The target is an AP2 domain-containing protein from Eubacteriales, and the sequence used here may represent a single domain of it.

Target sequence: MQKKNRESVHDRLHIVDGICVEWLKYRKKRSDSSSGFRGVYKTKRGKYRVTIGFKKMRYQLGTYDTFEEAIDARMKAEVVLHDRFLNAYEKWQEKEKQDPQWAKENPLFFNVHYENGQFDIETNM

Its binding site spans helices, loops and strands, with exposed nonpolar side chains among many basic ones. The starting design, a 72-residue minibinder, meets it mainly through its second and third helices and the loop connecting them.

Starting sequence: MKKFKNPYTKEGFKKMHSYFKRRIKSLKKKSKSKEDKEELDVILEALDQVKDEPLYGPGFQYILLSILEEFQ

The two are predicted to dock like this:
């Protein structure tokens, strides 16, 4: 039985390759509001600008005529970046569990390259 | 309980992010423990790394509010 007044921050938040896992893991799965969706911003001309953030970088994903098109673009980018990272971390954790020495020698990395509207991910998972 | 109107707009997210950043900095300033200051610095670094990314869902907001309450 725990008798402490407070859990350690390190037990509640995991910073992996500069990313807080819990922010991605517990992000809102979807928005059902026409007034907003994460990373989608209405412009003065009535269009929708889309961005996504990762590792202190902000990627411009384009401007779309409709809210639905903008959501589609945002969700596709989340798969490539956010979901792909979580999958890589889960694979890394499984290997760490099986071989802790390997994990010490092979820390997870997840590097993003964005060019010509396409993401290219460099990772060891 | 602190409430944030439409945190998924650019303006709403910035307000929510700024609130948590200020509260964590205040806790760090008031803290008498070197270990607590170091833990709060980890949170501040993570907040800085996602300042332009509105990821704050209900689950993560609960974690941050719980941390604020526990550190007093």
């Amino acid at each position: 039985m725990q008798k402490k007044n407070r859990e350690s921050v390190h037990d509640r938040l995991h910073i992996v390759d500069g990313i807080c896992v819990e922010w991605l893991k517990y992000r809102k799965k979807r928005s059902d509001s026409s007034s907003g969706f994460r990373g989608v911003y209405k412009t003065k001309r009535g269009k929708y600008r889309v961005t996504i953030g990762f590792k202190k970088m902000r990627y411009q994903l384009g401007t779309y005529d409709t809210f639905e098109e903008a959501i589609d673009a945002r969700m596709k980018a989340e798969v490539v970046l956010h979901d792909r990272f979580l999958n890589a971390y889960e694979k890394w954790q499984e290997k760490e569990k099986q071989d802790p020495q390997w994990a010490k020698e092979n820390p997870l990395f997840f590097n993003v390259h964005y060019e010509n509207g396409q993401f290219d991910i460099e990772t060891n998972m | 309980m602190k409430k944030f109107k439409n945190p998924y707009t650019k303006e709403g997210f910035k307000k929510m992010h700024s609130y948590f950043k200020r509260r964590i900095k205040s806790l760090k300033k008031k803290s008498k423990s070197k270990e607590d200051k170091e833990e709060l610095d980890v949170i501040l670094e993570a907040l800085d790394q996602v300042k332009d990314e509105p990821l704050y869902g209900p689950g993560f907001q609960y974690i941050l509010l719980s941390i604020l309450e526990e550190f007093q």

All structures are computed, and every statement about binding rests on a prediction for the interface rather than on a measurement. Each variant is compared with its parent, the best design up to that point.

## Variant 1: V50H

Val50, in the binder's second helix, rests against target Trp23. V50H scores above the starting design and becomes the parent. The histidine keeps this contact and adds a hydrogen bond to Trp23, suggesting that a polar ring suits the position.

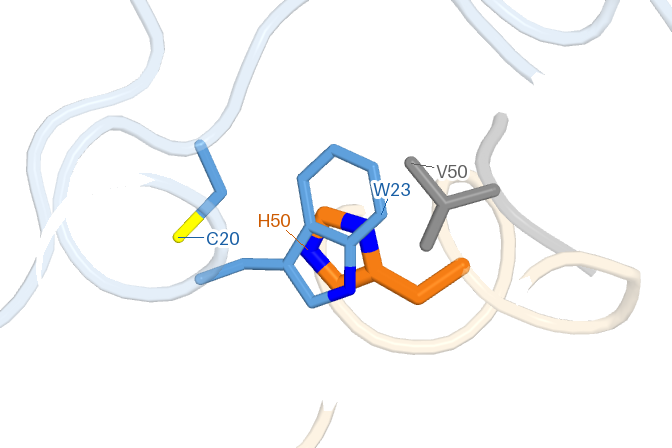
V50H beside target Cys20 and Trp23, with the old side chain gray, the new one orange and target residues blue. Dashes in these pictures mark polar contacts in a single prediction; some don't hold up in repeat predictions, and the text doesn't count them.

## Variant 2: A46P/E70K/F71Y

Binder Ala46 touches target Cys20, Glu70 pairs with target Arg12, and Phe71 lies against target Arg6 and Val9. The variant comes out behind in the prediction and has no reliable pose. Proline may distort the second helix, and lysine may repel the arginines, but these effects are not separated.

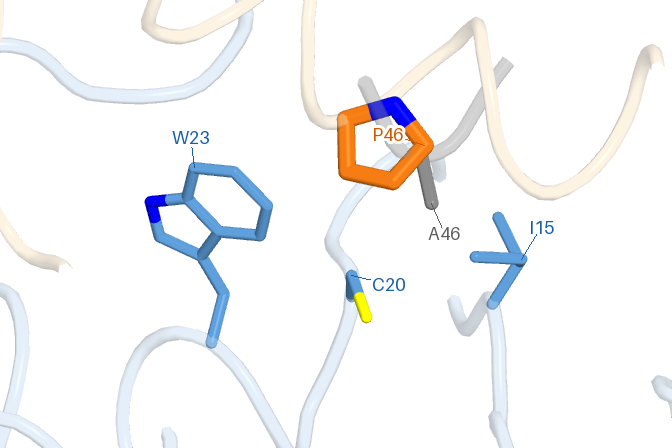
A46P with target Ile15, Cys20 and Trp23.

## Variant 3: P54Y/L55N/Y56D

In the binder's loop, Pro54 grazes target Arg38 and Tyr41, Leu55 contacts target Trp23, Arg27, Lys28, Arg38 and His82, and Tyr56 touches target Trp23. The combination is predicted to be beneficial and is carried forward. Tyr54 and Asn55 now meet target Tyr41, Asn55 hydrogen-bonds to the backbone of target Val40, and Asp56 forms a salt bridge with target Arg30. A more polar, acidic loop plausibly complements this basic surface.

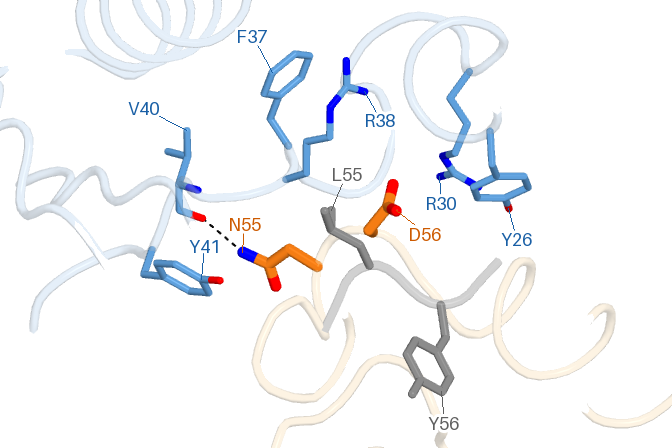
L55N/Y56D with target Arg30, Arg38, Val40 and Tyr41, the old binder overlaid on the new pose.

## Variant 4: V42E/E53D/D56S

Binder Val42 sits against target Val9 and Leu13, while Glu53 and Asp56 pair with target Arg27 and Arg30, respectively. This variant scores far below the parent and cannot be placed with confidence. Putting a charge on a nonpolar patch and removing an acid from the loop are both possible causes.

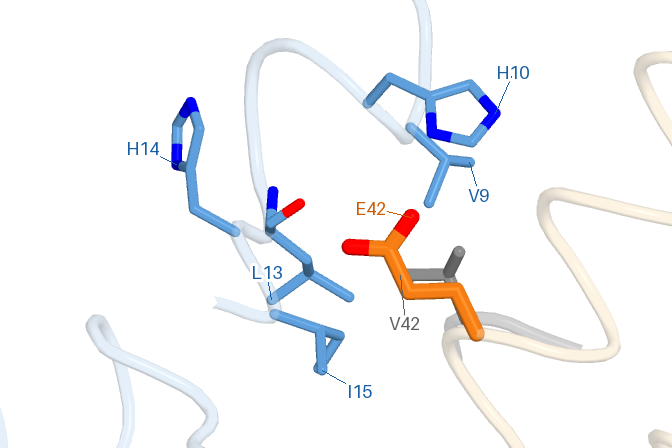
V42E, overlaid on the parent's pose, near target Val9, Leu13 and Ile15.

## Variant 5: I43L/H50M/I63Q

Binder Ile43, His50 and Ile63 contact target Val9, Trp23 and Tyr26, respectively. The prediction puts the variant far behind, with no dependable pose. Methionine cannot reproduce the histidine's hydrogen bond and glutamine offers less nonpolar surface, either of which may contribute.

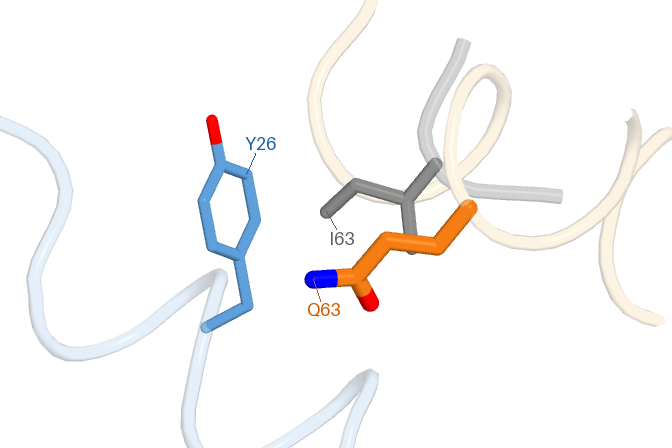
I63Q beside target Tyr26.

## Variant 6: Q49N

Binder Gln49 hydrogen-bonds to the target backbone at Gly18 and Cys20. Q49N is predicted to be deleterious. Asparagine keeps the bond to Gly18 and touches target Lys56, but loses Cys20, probably because it is one methylene shorter.

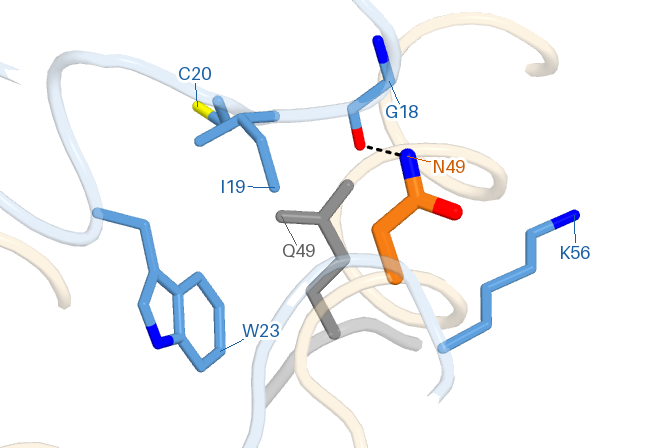
Q49N with target Gly18, Cys20 and Lys56.

## Variant 7: I63Y

Ile63, in the binder's third helix, leans on target Tyr26. I63Y is predicted to be neutral, so the parent stands. Tyrosine additionally reaches target Leu13 and Glu22 and hydrogen-bonds to the backbone of target Arg12, showing that extra contacts need not improve the prediction.

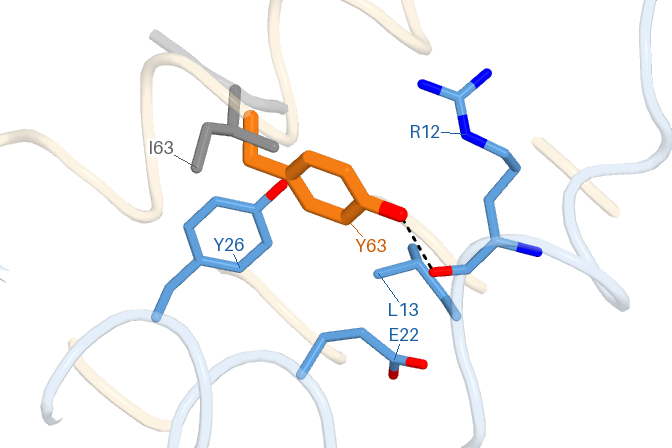
I63Y among target Arg12, Leu13, Glu22 and Tyr26.

## Variant 8: Q49Y/H50V/E53D

Binder Gln49 bonds to the backbone of target Gly18 and Cys20, His50 to target Trp23, and Glu53 pairs with target Arg27. Together the substitutions score below the parent. Tyr49 spreads over more of the target and Asp53 keeps the salt bridge, but the hydrogen bonds to Cys20 and Trp23 disappear, which may outweigh the added packing.

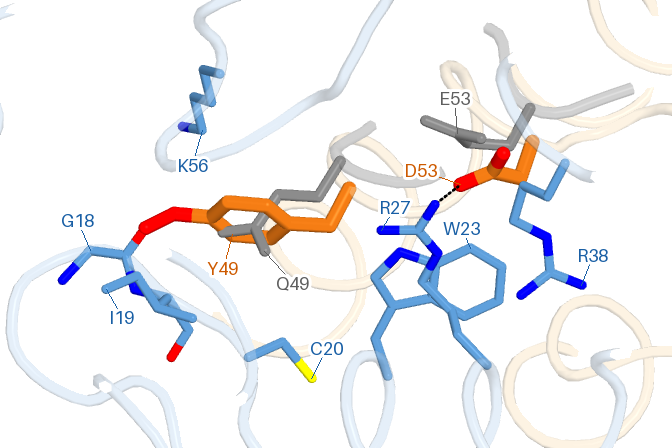
Q49Y/E53D with target Gly18, Cys20, Trp23 and Arg27.

## Variant 9: Q49N/N55D/I63Y

Binder Gln49 bonds to target Gly18 and Cys20, Asn55 contacts target Val40 and Tyr41, and Ile63 touches target Tyr26. The variant comes out ahead in the prediction and becomes the parent.

Asp55 forms salt bridges with target Arg58 and Arg74 and hydrogen bonds with target Tyr41 and Thr51. Asn49 bonds to target Lys56, and Tyr63 to the backbone of target Arg12. Since neither Q49N nor I63Y helps alone, a carboxylate between two arginines is an attractive explanation, although the substitutions may depend on one another.

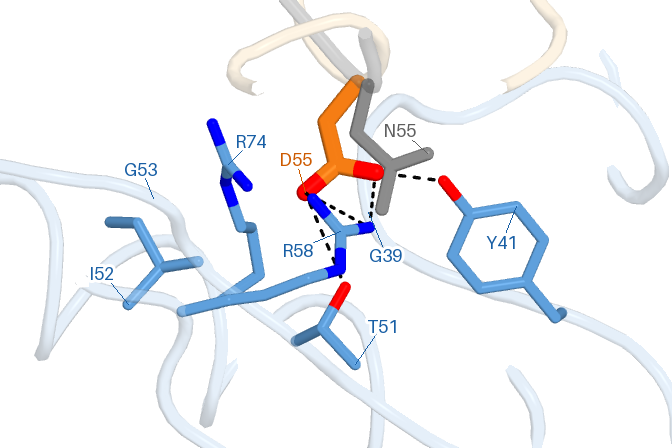
N55D with target Tyr41, Thr51, Arg58 and Arg74, the old binder overlaid on the new pose.

## Variant 10: E53L/Y63A/I67V

Binder Glu53 now lies against target Trp23 and Gly53, Tyr63 spans target Arg12, Leu13, Glu22 and Tyr26, and Ile67 meets target Arg12 and Leu13. The set is predicted to be strongly deleterious. Leu53 and Val67 still make contact, but Ala63 scarcely reaches the target, and binder Glu39 loses its hydrogen bonds to target Ser8 and Val9. Reduced bulk along the third helix may be partly responsible.

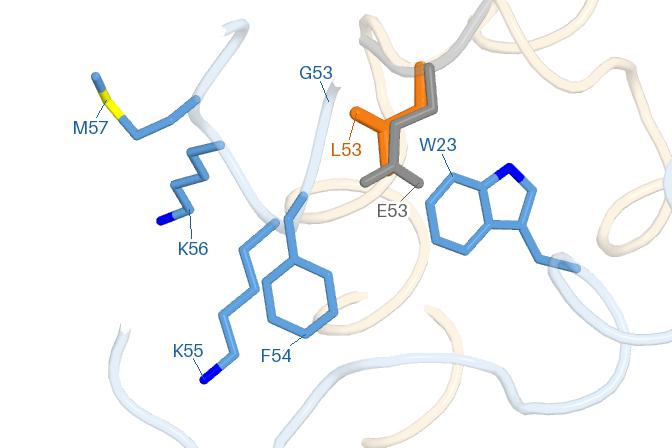
E53L beside target Trp23, Gly53 and Phe54.

## Variant 11: E53Y

Here only binder Glu53, next to target Trp23 and Gly53, changes. E53Y scores below the parent. Tyrosine retains both contacts, adds target Phe54 and bonds to the target backbone at Lys55 and Lys56. These contacts do not explain the decline, though losing an acid near a basic surface might.

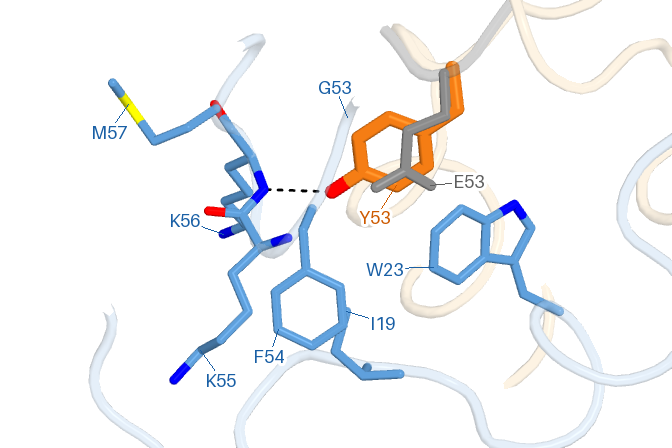
E53Y with target Trp23, Phe54, Lys55 and Lys56.

## Variant 12: G59M

Gly59, in the binder's third helix, only brushes target Tyr26. With G59M, the design falls far behind in the prediction. Methionine reaches target Lys28, while binder Asp55 loses its packing against target Tyr41 and its bond to target Thr51. The added bulk may shift the binder on the site.

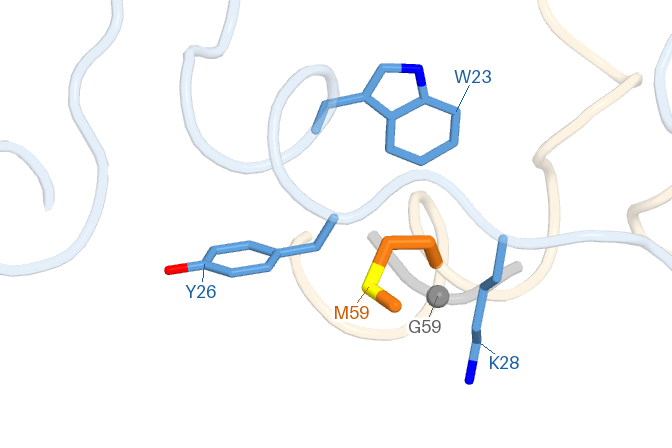
G59M near target Trp23, Tyr26 and Lys28.

## Variant 13: Y54T/D55N/E70D

Binder Tyr54 rests on target Arg58, Asp55 bridges target Arg58 and Arg74, and Glu70 contacts target Arg6 and Arg12. The result scores far below the parent. Thr54 makes almost no contact, Asn55 retains only packing against target Tyr41, and Asp70 keeps the Arg12 salt bridge but leaves Arg6. The loop's lost interactions probably matter, although no substitution is isolated.

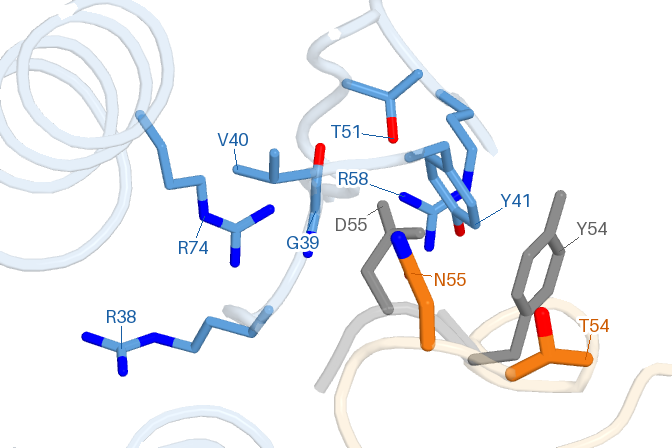
Y54T/D55N with target Tyr41, Thr51, Arg58 and Arg74.

## Variant 14: D55K

This substitution reverses the charge of binder Asp55, the partner of target Arg58 and Arg74. It is predicted to be strongly deleterious, and no trustworthy pose emerges. Repulsion from the arginines is the likely cause, consistent with a preference for an acid here.

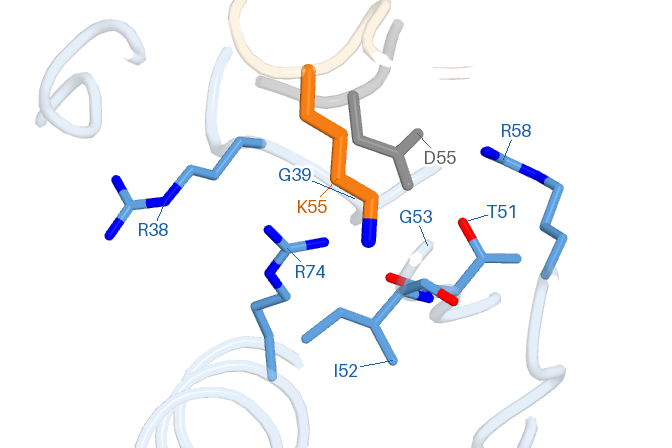
D55K, overlaid on the parent's pose, near target Thr51, Arg58 and Arg74.

## Variant 15: H50Y/E53K/F71G

Binder His50 contacts target Ile19, Cys20 and Trp23, Glu53 touches target Trp23 and Gly53, and Phe71 covers target Arg6 and Val9. The variant comes out far behind in the prediction, and its placement is uncertain. Crowding at position 50, positive charge at 53 and the missing ring at 71 could each contribute.

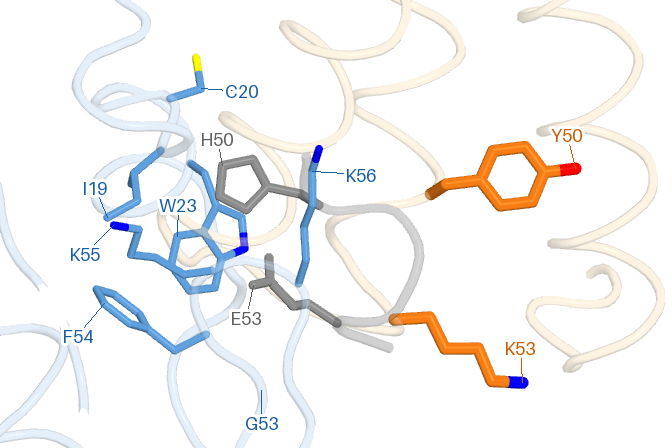
H50Y/E53K, overlaid on the parent's pose, near target Cys20, Trp23 and Lys56.

## Variant 16: I67E

Binder Ile67 lies against target Arg12 and Leu13. I67E scores far below the parent. Glutamate gains a salt bridge to Arg12 but abandons Leu13, and binder Asp55 loses target Tyr41. An ion pair apparently cannot replace nonpolar packing here.

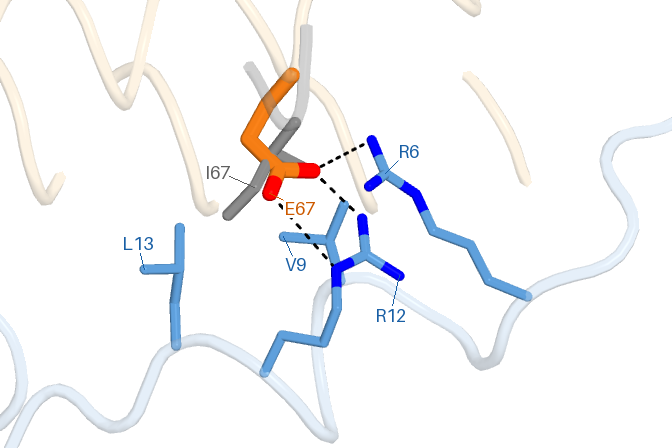
I67E among target Arg6, Val9, Arg12 and Leu13.

## Variant 17: E45D

Glu45, in the binder's second helix, touches target Ile15. The prediction places E45D behind the parent. Aspartate keeps that contact, so the cause is unclear, although binder Asn49 loses its hydrogen bond to target Lys56.

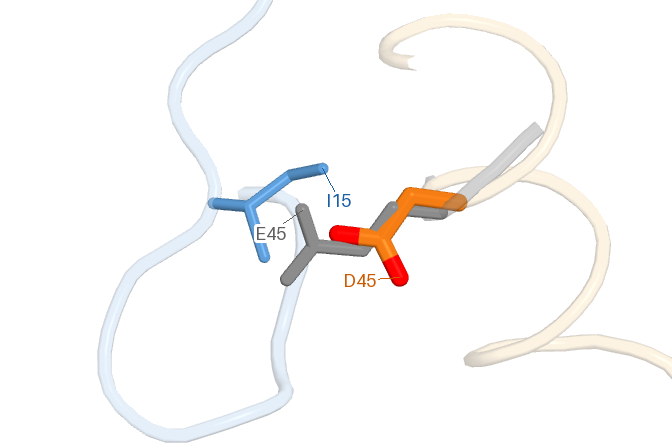
E45D beside target Ile15.

## Variant 18: Y54Q

Binder Tyr54 lies against target Arg58. Y54Q is predicted to be deleterious. Glutamine hardly engages Arg58, binder Asp52 loses its backbone bond to that arginine, and binder Asp55 loses its salt bridge to target Arg74. The aromatic ring may therefore help position the whole loop.

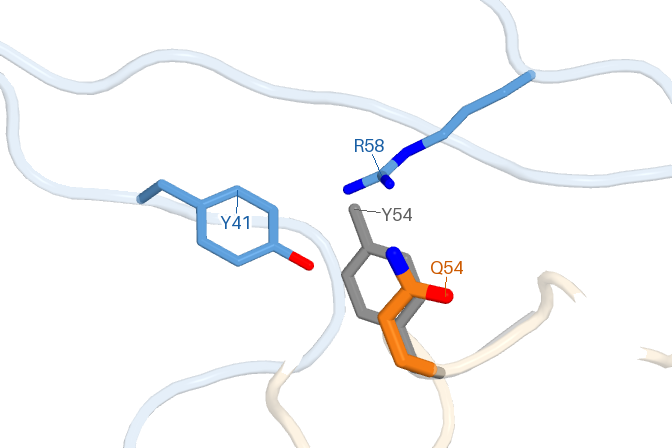
Y54Q with target Tyr41 and Arg58.

## Variant 19: H50V/D56P/Y63I

Binder His50, Asp56 and Tyr63 hydrogen-bond to the target backbone at Cys20, Lys28 and Arg12, respectively, and Asp56 also pairs with target Arg74. This combination scores far below the parent. Val50 and Pro56 touch only target Trp23, and Ile63 only target Tyr26. The joint loss of polar contacts probably accounts for the decline.

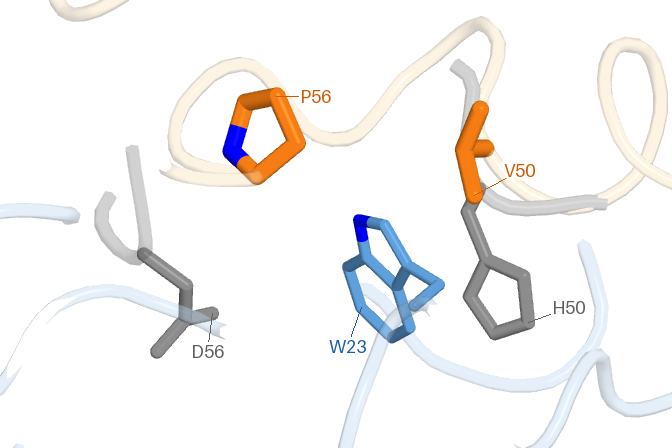
H50V/D56P beside target Trp23, the old binder overlaid on the new pose.

## What the predictions favor

The best design is variant 9, which carries Q49N/V50H/P54Y/L55D/Y56D/I63Y relative to the start. It scores far above the starting design, and its interface is predicted with confidence.

Final sequence: MKKFKNPYTKEGFKKMHSYFKRRIKSLKKKSKSKEDKEELDVILEALDNHKDEYDDGPGFQYYLLSILEEFQ

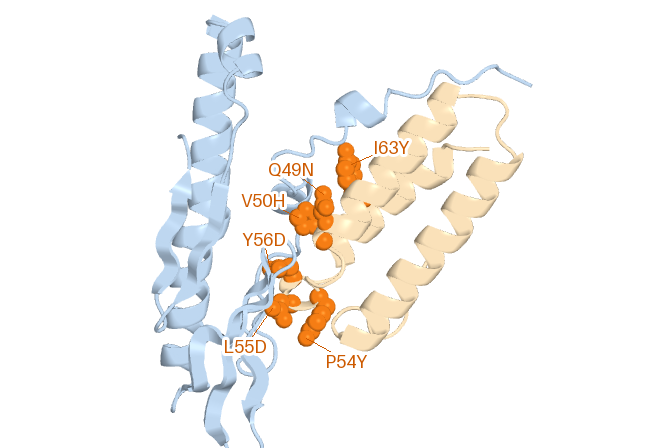
The final complex, with the target pale blue, the binder pale orange and side chains that differ from the start as orange spheres.

The predictions favor an acidic binder loop facing the target's basic surface, with Asp55 between target Arg58 and Arg74, Asp56 also pairing with Arg74, Glu53 retained and an aromatic Tyr54 against Arg58. Nearby, the preferred designs keep binder His50, which combines packing and hydrogen bonding at target Cys20 and Trp23.

Along the helices, they favor nonpolar side chains at binder positions 42, 43, 67 and 71 over target Val9 and Leu13, and a large residue, isoleucine or tyrosine, at 63. Binder Asp36, Glu39 and Glu70 border this patch with salt bridges to target Arg6 or Arg12, and binder Phe60 meets target Trp23, though none of these four is tested alone.

The predictions disfavor positive charge at binder position 55, an acid at 67, bulk at 59 and a shortened acid at 45. Proline at 46 and charge at 42 are also suspect, but that evidence comes only from combined substitutions.